Antibody Fv variants against a bacterial SnoaL-like domain-containing protein

Target sequence: MALTEQKFKTWLSAYGRAWEARDGTAFAKLFADNALYYWTPFAEPKKGPAEIAAAFLAASNGQREIDFGARVLYVQAQLGAAHWSCAFTRARTGRRVHLDGVLVVQFDDGGKALSLREWWHTDER

Starting Fv, with heavy and light chains each numbered sequentially: VH: QVQLVESGGGVVQPGRSLRLSCAASGFTFSKYNMHWVRQTTGKGLEWVAIIYFKEGKKYYADSVKGRLTISRDNSKNTLYLQMNSLRVEDTALYYCARQAPYSDDEGIALDIWGQGTMVTVSS VL: DIQMTQSPSTLSASVGDRVTITCRASQSVNEWVAWYQQKPGKAPNLLIYKASNLQSGVPSRFSGSGSGTEFTLTISSLQPDDFATYYCQQMNDFLTFGQGTRVEIK

All structures and effects on binding described here are computed, not measured.

Variant 1. Heavy p.Tyr59His in CDR-H2 is paired with light p.Asp93Gly in CDR-L3. The tyrosine lies against target Arg64 and hydrogen-bonds to target Glu65, while the aspartate forms a salt bridge with the same arginine and touches target Asn61 and Gly62. Predicted affinity falls, and the starting design remains the parent sequence. The variant cannot be placed reliably on the target. Both mutations alter partners of target Arg64, a plausible cause, but their effects cannot be separated.

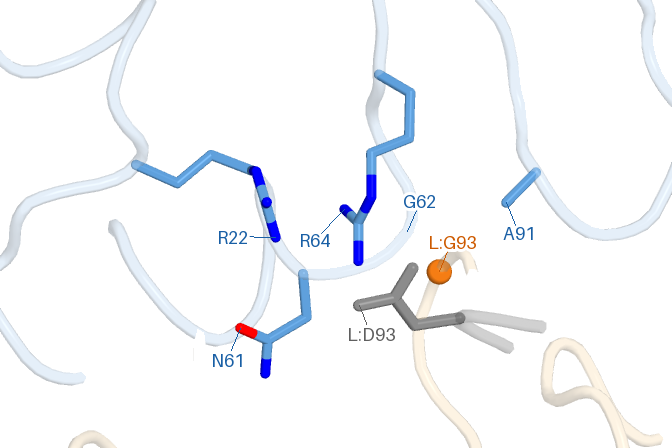
Light p.Asp93Gly, with the old side chain in gray, the new residue in orange, and target Arg22, Asn61, Gly62, Arg64 and Ala91 in blue. Here and below, any dashes link polar atoms that lie close in one sampled model; the text goes by what most predictions agree on, which may be fewer bonds.

Variant 2. Heavy p.Tyr52Thr shortens a CDR-H2 residue that hydrogen-bonds to the backbone of target Ala91 and rests on target Thr93 and Gly94. The mutation is expected to reduce affinity and is not kept. No dependable binding mode emerges. Threonine retains a hydroxyl, but probably cannot reach the same backbone or cover the surface that the ring does.

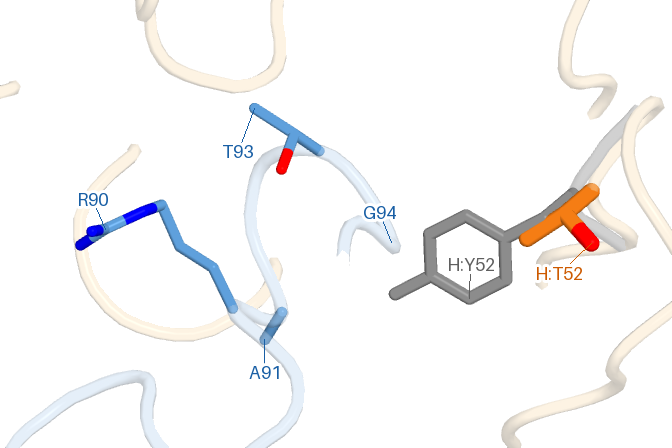
Heavy p.Tyr52Thr, overlaid on the parent's pose, near target Arg90, Ala91, Thr93 and Gly94.

Variant 3. Heavy p.Tyr59Leu changes only the CDR-H2 tyrosine that contacts target Arg64 and Glu65. Predicted affinity falls sharply, so the parent sequence stands. The new contacts are uncertain because the complex is poorly defined. Leucine has neither a flat ring to lay against arginine nor a hydroxyl to offer glutamate, which suggests that hydrophobic bulk alone is insufficient here.

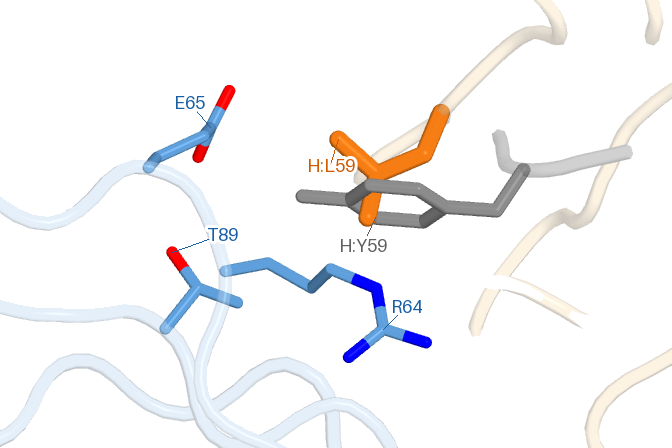
Heavy p.Tyr59Leu beside target Arg64, Glu65 and Thr89.

Variant 4. In CDR-L1, light p.Asn30Tyr enlarges a residue that only grazes Ala58 in a target helix. Predicted affinity is essentially unchanged, and asparagine stays. The tyrosine settles against that alanine, and light Ile2 meets target Asn61. These added contacts appear to contribute little.

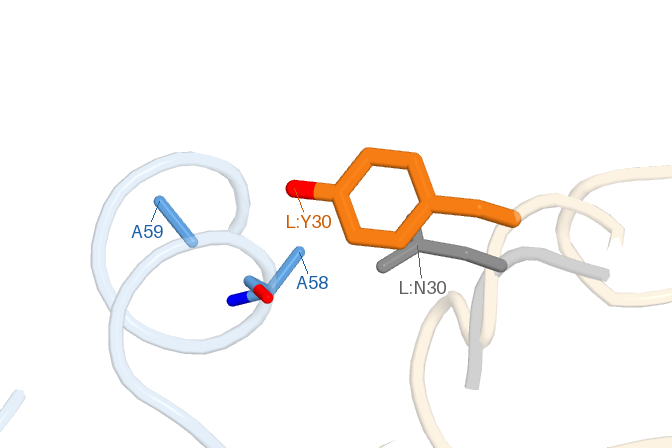
Light p.Asn30Tyr beside target Ala58 and Ala59.

Variant 5. Light p.Phe94Leu replaces a CDR-L3 ring that lies against target Arg64 and Ala91. This mutation is predicted to stabilize the complex and enters the parent sequence. Leucine keeps only the arginine contact. Elsewhere, heavy Lys57 gains packing with target Thr89 and heavy Tyr59 with target Glu65, while heavy Lys54 nears the like-charged target Arg95 and light Gln27 loses its hydrogen bond to target Asn61. A smaller side chain may let CDR-H2 settle differently, though these mixed changes give no clear explanation.

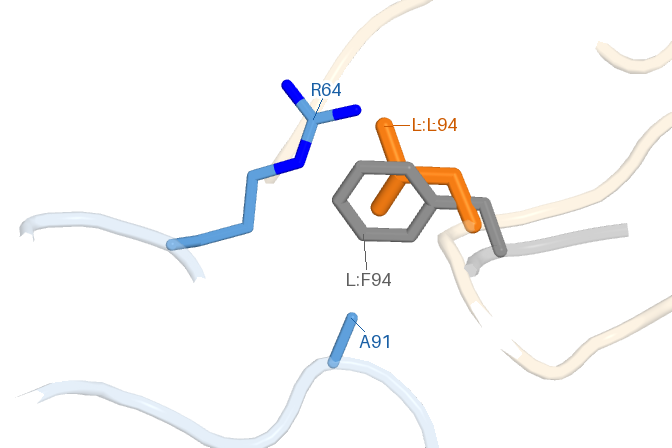
Light p.Phe94Leu with target Arg64 and Ala91.

Variant 6. Heavy p.Tyr59Phe, heavy p.Gln99Asp and light p.Asp93Leu come together. The tyrosine contacts target Arg64 and hydrogen-bonds to target Glu65, the CDR-H3 glutamine brushes target Arg92, and the aspartate touches target Gly62 and pairs with target Arg22 and Arg64. The combination is expected to reduce affinity greatly and is discarded. Its position on the target is unresolved. Removing the tyrosine hydroxyl and the light-chain carboxylate could cost both the hydrogen bond and the salt bridges, but no single mutation can be blamed.

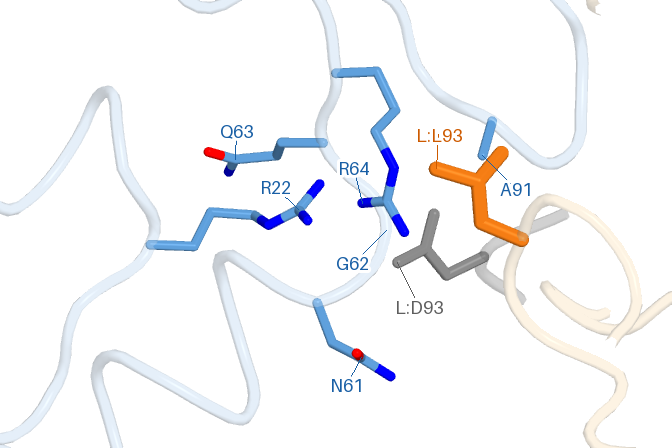
Light p.Asp93Leu among target Arg22, Asn61, Gly62, Gln63, Arg64 and Ala91.

Variant 7. Heavy p.Ile108Leu in CDR-H3 accompanies the reversion light p.Leu94Phe. In the parent sequence, heavy Ile108 leans on target Arg92 and light Leu94 on target Arg64. Predicted affinity falls, and neither mutation is retained. Heavy Leu108 makes no lasting contact, while the phenylalanine regains target Ala91 and light Gln27 again bonds to target Asn61. Heavy Lys57 trades packing for a hydrogen bond at target Thr89 and approaches the positive target Arg96. Undoing variant 5 may be enough to account for the loss, so the effect of heavy Leu108 is uncertain.

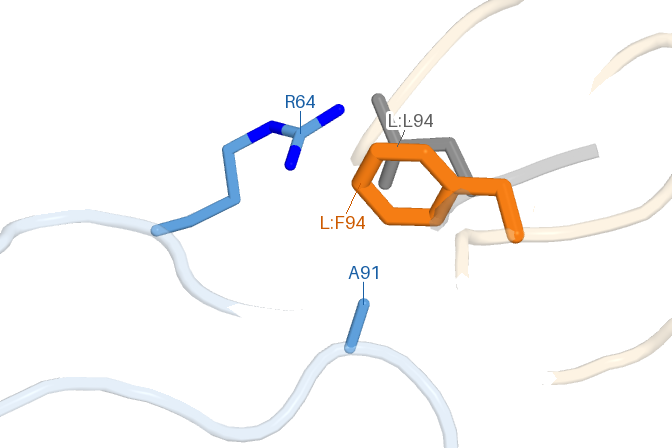
Light p.Leu94Phe with target Arg64 and Ala91.

Variant 8. Heavy p.Lys54Glu reverses the charge of a CDR-H2 lysine lying close to target Arg95. The change is predicted to destabilize the complex, so lysine stays. Glutamate might in principle turn repulsion into attraction, but it finds no consistent partner on the target. The contacts do not explain the loss.

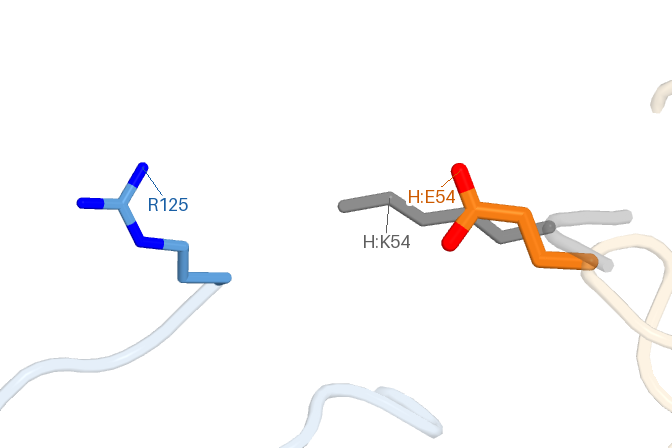
Heavy p.Lys54Glu with target Arg125.

Variant 9. Heavy p.Asp104Asn neutralizes a CDR-H3 residue that forms a salt bridge with target Arg95 and hydrogen-bonds through its backbone to target Arg92. Predicted affinity holds about level, and the parent sequence is unchanged. Asparagine keeps neither interaction, and heavy Tyr59 loses its packing with target Glu65. The salt bridge may be worth little, as is common when water competes for both charges.

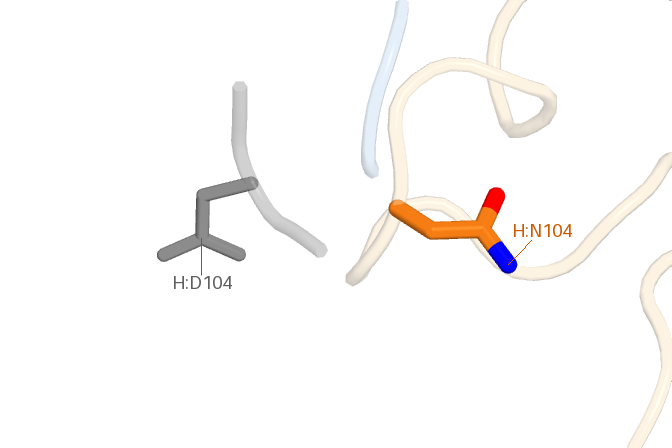
Heavy p.Asp104Asn, with the parent overlaid on the new pose and no target residue near enough to draw.

Variant 10. Light p.Met91Glu and light p.Leu94Phe both alter CDR-L3, where the methionine skims target Arg92 and the leucine contacts target Arg64. Predicted affinity rises, and both mutations are carried forward. Phenylalanine again reaches target Arg64 and Ala91, while the glutamate has no persistent target contact. Heavy Asn33 now bonds to the backbone of target Arg92, and the backbones of heavy Tyr102 and Asp105 also bond to this arginine, although light Trp32 parts from it. This sequence differs from the start only by light Glu91, which therefore accounts for the gain over the start. Its charge may favor the arginine-rich surface at a distance or rearrange the neighboring loops.

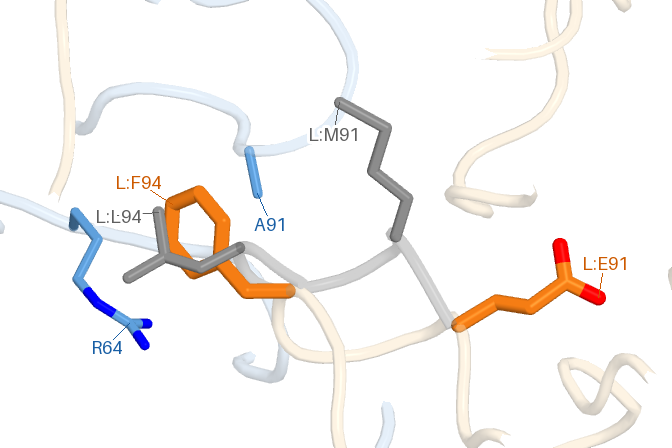
Light p.Leu94Phe and light p.Met91Glu with target Arg64 and Ala91.

Variant 11. Heavy p.Pro101Gly replaces a CDR-H3 proline in marginal contact with target Arg92. It is expected to reduce affinity, and proline is retained. Glycine makes no stable contact, and the hydrogen bonds from heavy Asn33 and Tyr102 to that arginine disappear, despite some added light-chain packing. Proline restricts the backbone whereas glycine frees it, so the proline probably helps hold the loop in shape.

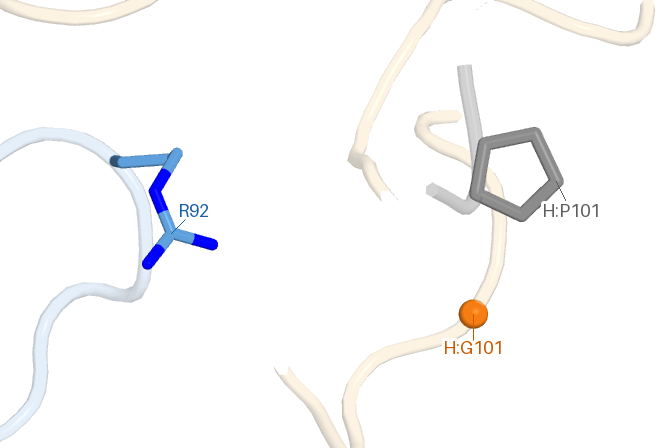
Heavy p.Pro101Gly near target Arg92.

Variant 12. Heavy p.Glu55Asn in CDR-H2 joins light p.Asn30Glu in CDR-L1. Heavy Glu55 has no regular target partner, and light Asn30 just reaches target Ala58. The pair is predicted to destabilize the complex and is dropped. Heavy Asn55 gains a hydrogen bond to the backbone of target Gly94, while light Glu30 remains at the fringe. Light Asn92 loses its hydrogen bonds to target Asn61 and Gly62, and heavy Ile108 loses contact with target Ala91. These losses may outweigh the new bond, but neither mutation is tested alone.

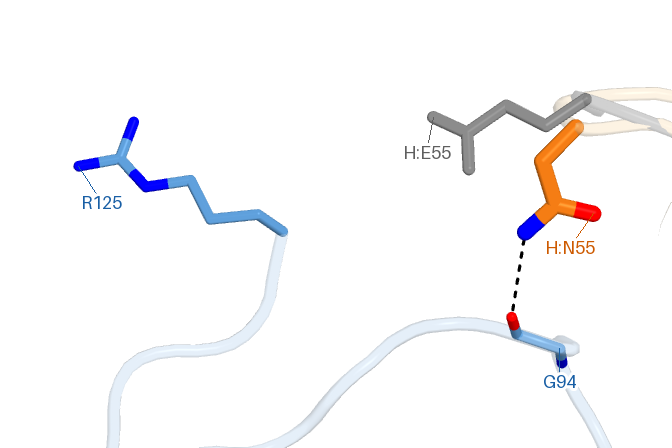
Heavy p.Glu55Asn with target Gly94 and Arg125.

Variant 13. Heavy p.Glu55Asn and heavy p.Ile108Leu are combined with light p.Asn92Val in CDR-L3. Heavy Glu55 is unengaged, heavy Ile108 rests against target Ala91 and Arg92, and light Asn92 hydrogen-bonds to target Asn61 and, backbone to backbone, to target Gly62. Together the mutations are expected to enhance affinity, and all three join the parent sequence. Heavy Asn55 bonds to the backbone of target Gly94, leucine preserves the isoleucine's contacts, and valine lies against target Asn61 without the former hydrogen bonds. Light Asp93 regains target Gly62, while CDR-H3 gives up backbone bonds to target Arg92 and a salt bridge to target Arg90. The new bond and altered nonpolar fit may compensate, but the credit belongs to the set.

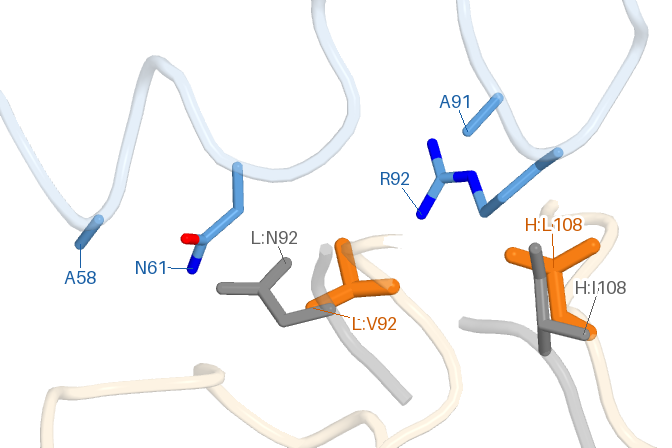
Light p.Asn92Val and heavy p.Ile108Leu with target Ala58, Asn61, Ala91 and Arg92.

Variant 14. The mutations are heavy p.Lys57Leu, light p.Ser28Leu and light p.Glu91Trp. The CDR-H2 lysine forms a salt bridge with target Glu65 and a hydrogen bond with target Thr89, near target Arg96. The CDR-L1 serine's backbone bonds to target Asn61, and the glutamate has no settled contact. Predicted affinity falls steeply, leaving the parent sequence in place. The Fv is modelled in a different pose, with heavy Leu57 against target Ala91 and Gly94. Light Leu28 meets target Gly24, Ala53 and Leu57 and bonds through its backbone to target Thr25, while light Trp91 finds no partner. Exchanging polar groups for hydrophobic ones may remove what orients the Fv, though the individual effects are unknown.

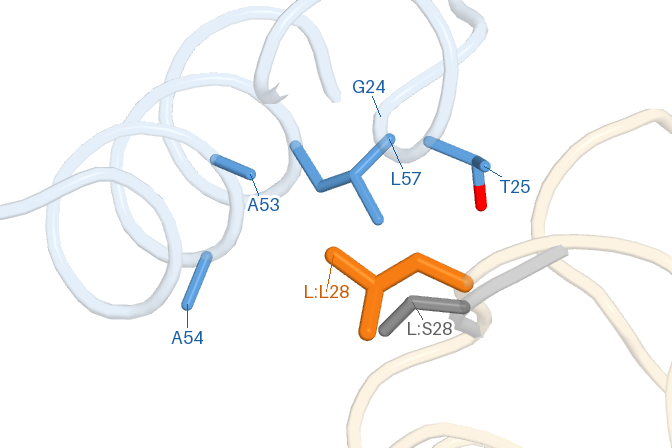
Light p.Ser28Leu, with the parent overlaid on the new pose, near target Gly24, Thr25, Ala53, Ala54 and Leu57.

Variant 15. Heavy p.Phe53Tyr adds a hydroxyl to a CDR-H2 ring with no sustained target contact, and heavy p.Glu106Asp shortens a CDR-H3 residue whose backbone bonds to target Arg92. No appreciable change in affinity is predicted, and neither is adopted. The tyrosine stays unengaged, and the aspartate only brushes the arginine. Both substitutions are conservative, which may be why the pair is tolerated.

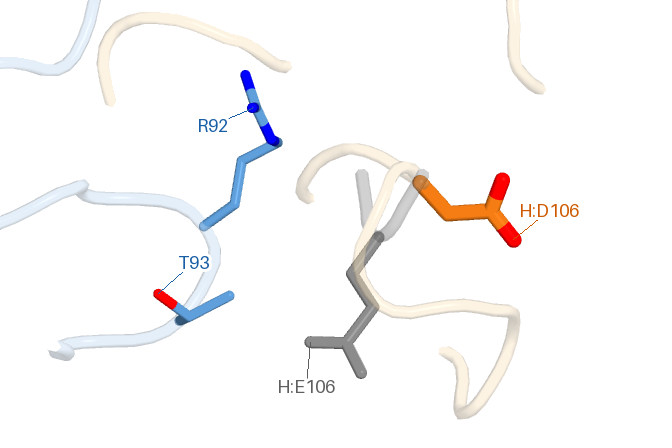
Heavy p.Glu106Asp beside target Arg92 and Thr93.

Variant 16. Heavy p.Glu106Asp now appears alone, at the residue whose backbone bonds to target Arg92. Predicted affinity again stays much the same, and glutamate is kept. Aspartate makes only glancing contact with the arginine. This suggests that the backbone bond is dispensable and that heavy p.Phe53Tyr is also close to neutral.

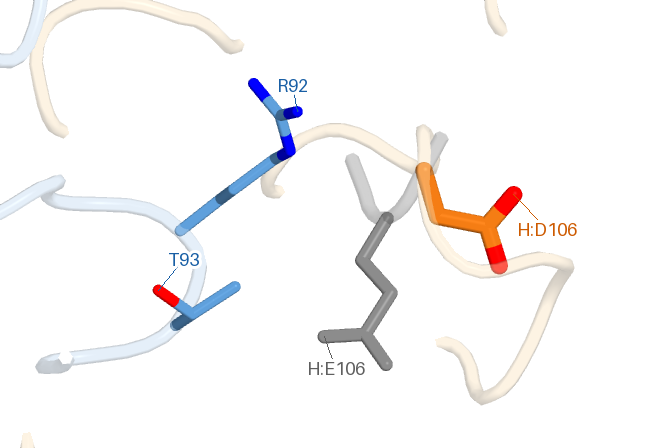
Heavy p.Glu106Asp with target Arg92 and Thr93.

The best design overall is variant 13, with a confidently modelled interface and a predicted affinity far above that of the start. It carries heavy p.Glu55Asn, heavy p.Ile108Leu, light p.Met91Glu and light p.Asn92Val.

Final sequence: VH: QVQLVESGGGVVQPGRSLRLSCAASGFTFSKYNMHWVRQTTGKGLEWVAIIYFKNGKKYYADSVKGRLTISRDNSKNTLYLQMNSLRVEDTALYYCARQAPYSDDEGLALDIWGQGTMVTVSS VL: DIQMTQSPSTLSASVGDRVTITCRASQSVNEWVAWYQQKPGKAPNLLIYKASNLQSGVPSRFSGSGSGTEFTLTISSLQPDDFATYYCQQEVDFLTFGQGTRVEIK

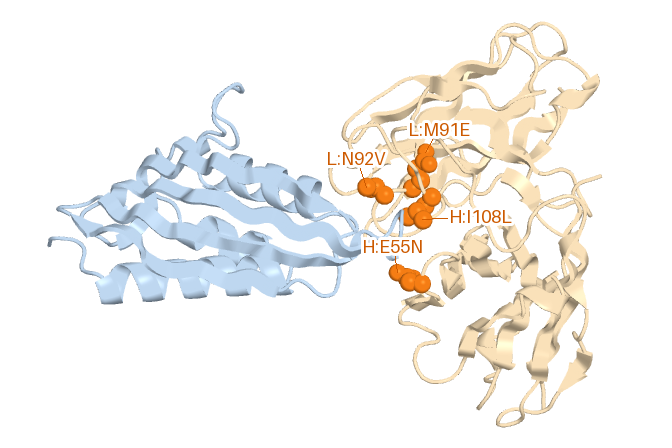
The whole final complex, with the target in pale blue, the binder in pale orange and side chains that differ from the start as orange spheres.

The predictions favor a binder that holds two target stretches, Asn61 to Glu65 and Thr89 to Gly94. The clearest requirements are tyrosines at heavy 52 and 59, each supplying a ring for packing and a hydroxyl, directed at the backbone of target Ala91 and at target Glu65, respectively. Charge pairing of light Asp93 with target Arg22 and Arg64, and of heavy Lys57 with target Glu65, also appears favorable, although both binder residues are changed only in combinations. Light 94 suits a hydrophobic side chain against target Arg64: leucine is preferred in the starting background and is untested alongside light Glu91.

Around target Arg92, the predictions favor proline at heavy 101 and glutamate at light 91, both probably acting indirectly, with heavy Gln99 bonding to the arginine's backbone. Heavy Asn55, heavy Leu108 and light Val92 are favored as a group, providing an amide for the backbone of target Gly94 and aliphatic contacts with target Ala91, Arg92 and Asn61. Tyrosine at light 30 and conservative changes at heavy 53, 104 and 106 make little predicted difference. The predictions argue against shrinking the key tyrosines, loosening CDR-H3 with glycine at heavy 101, replacing several polar interface residues with hydrophobic ones at once, or reversing the charge of heavy Lys54 merely because a target arginine is nearby.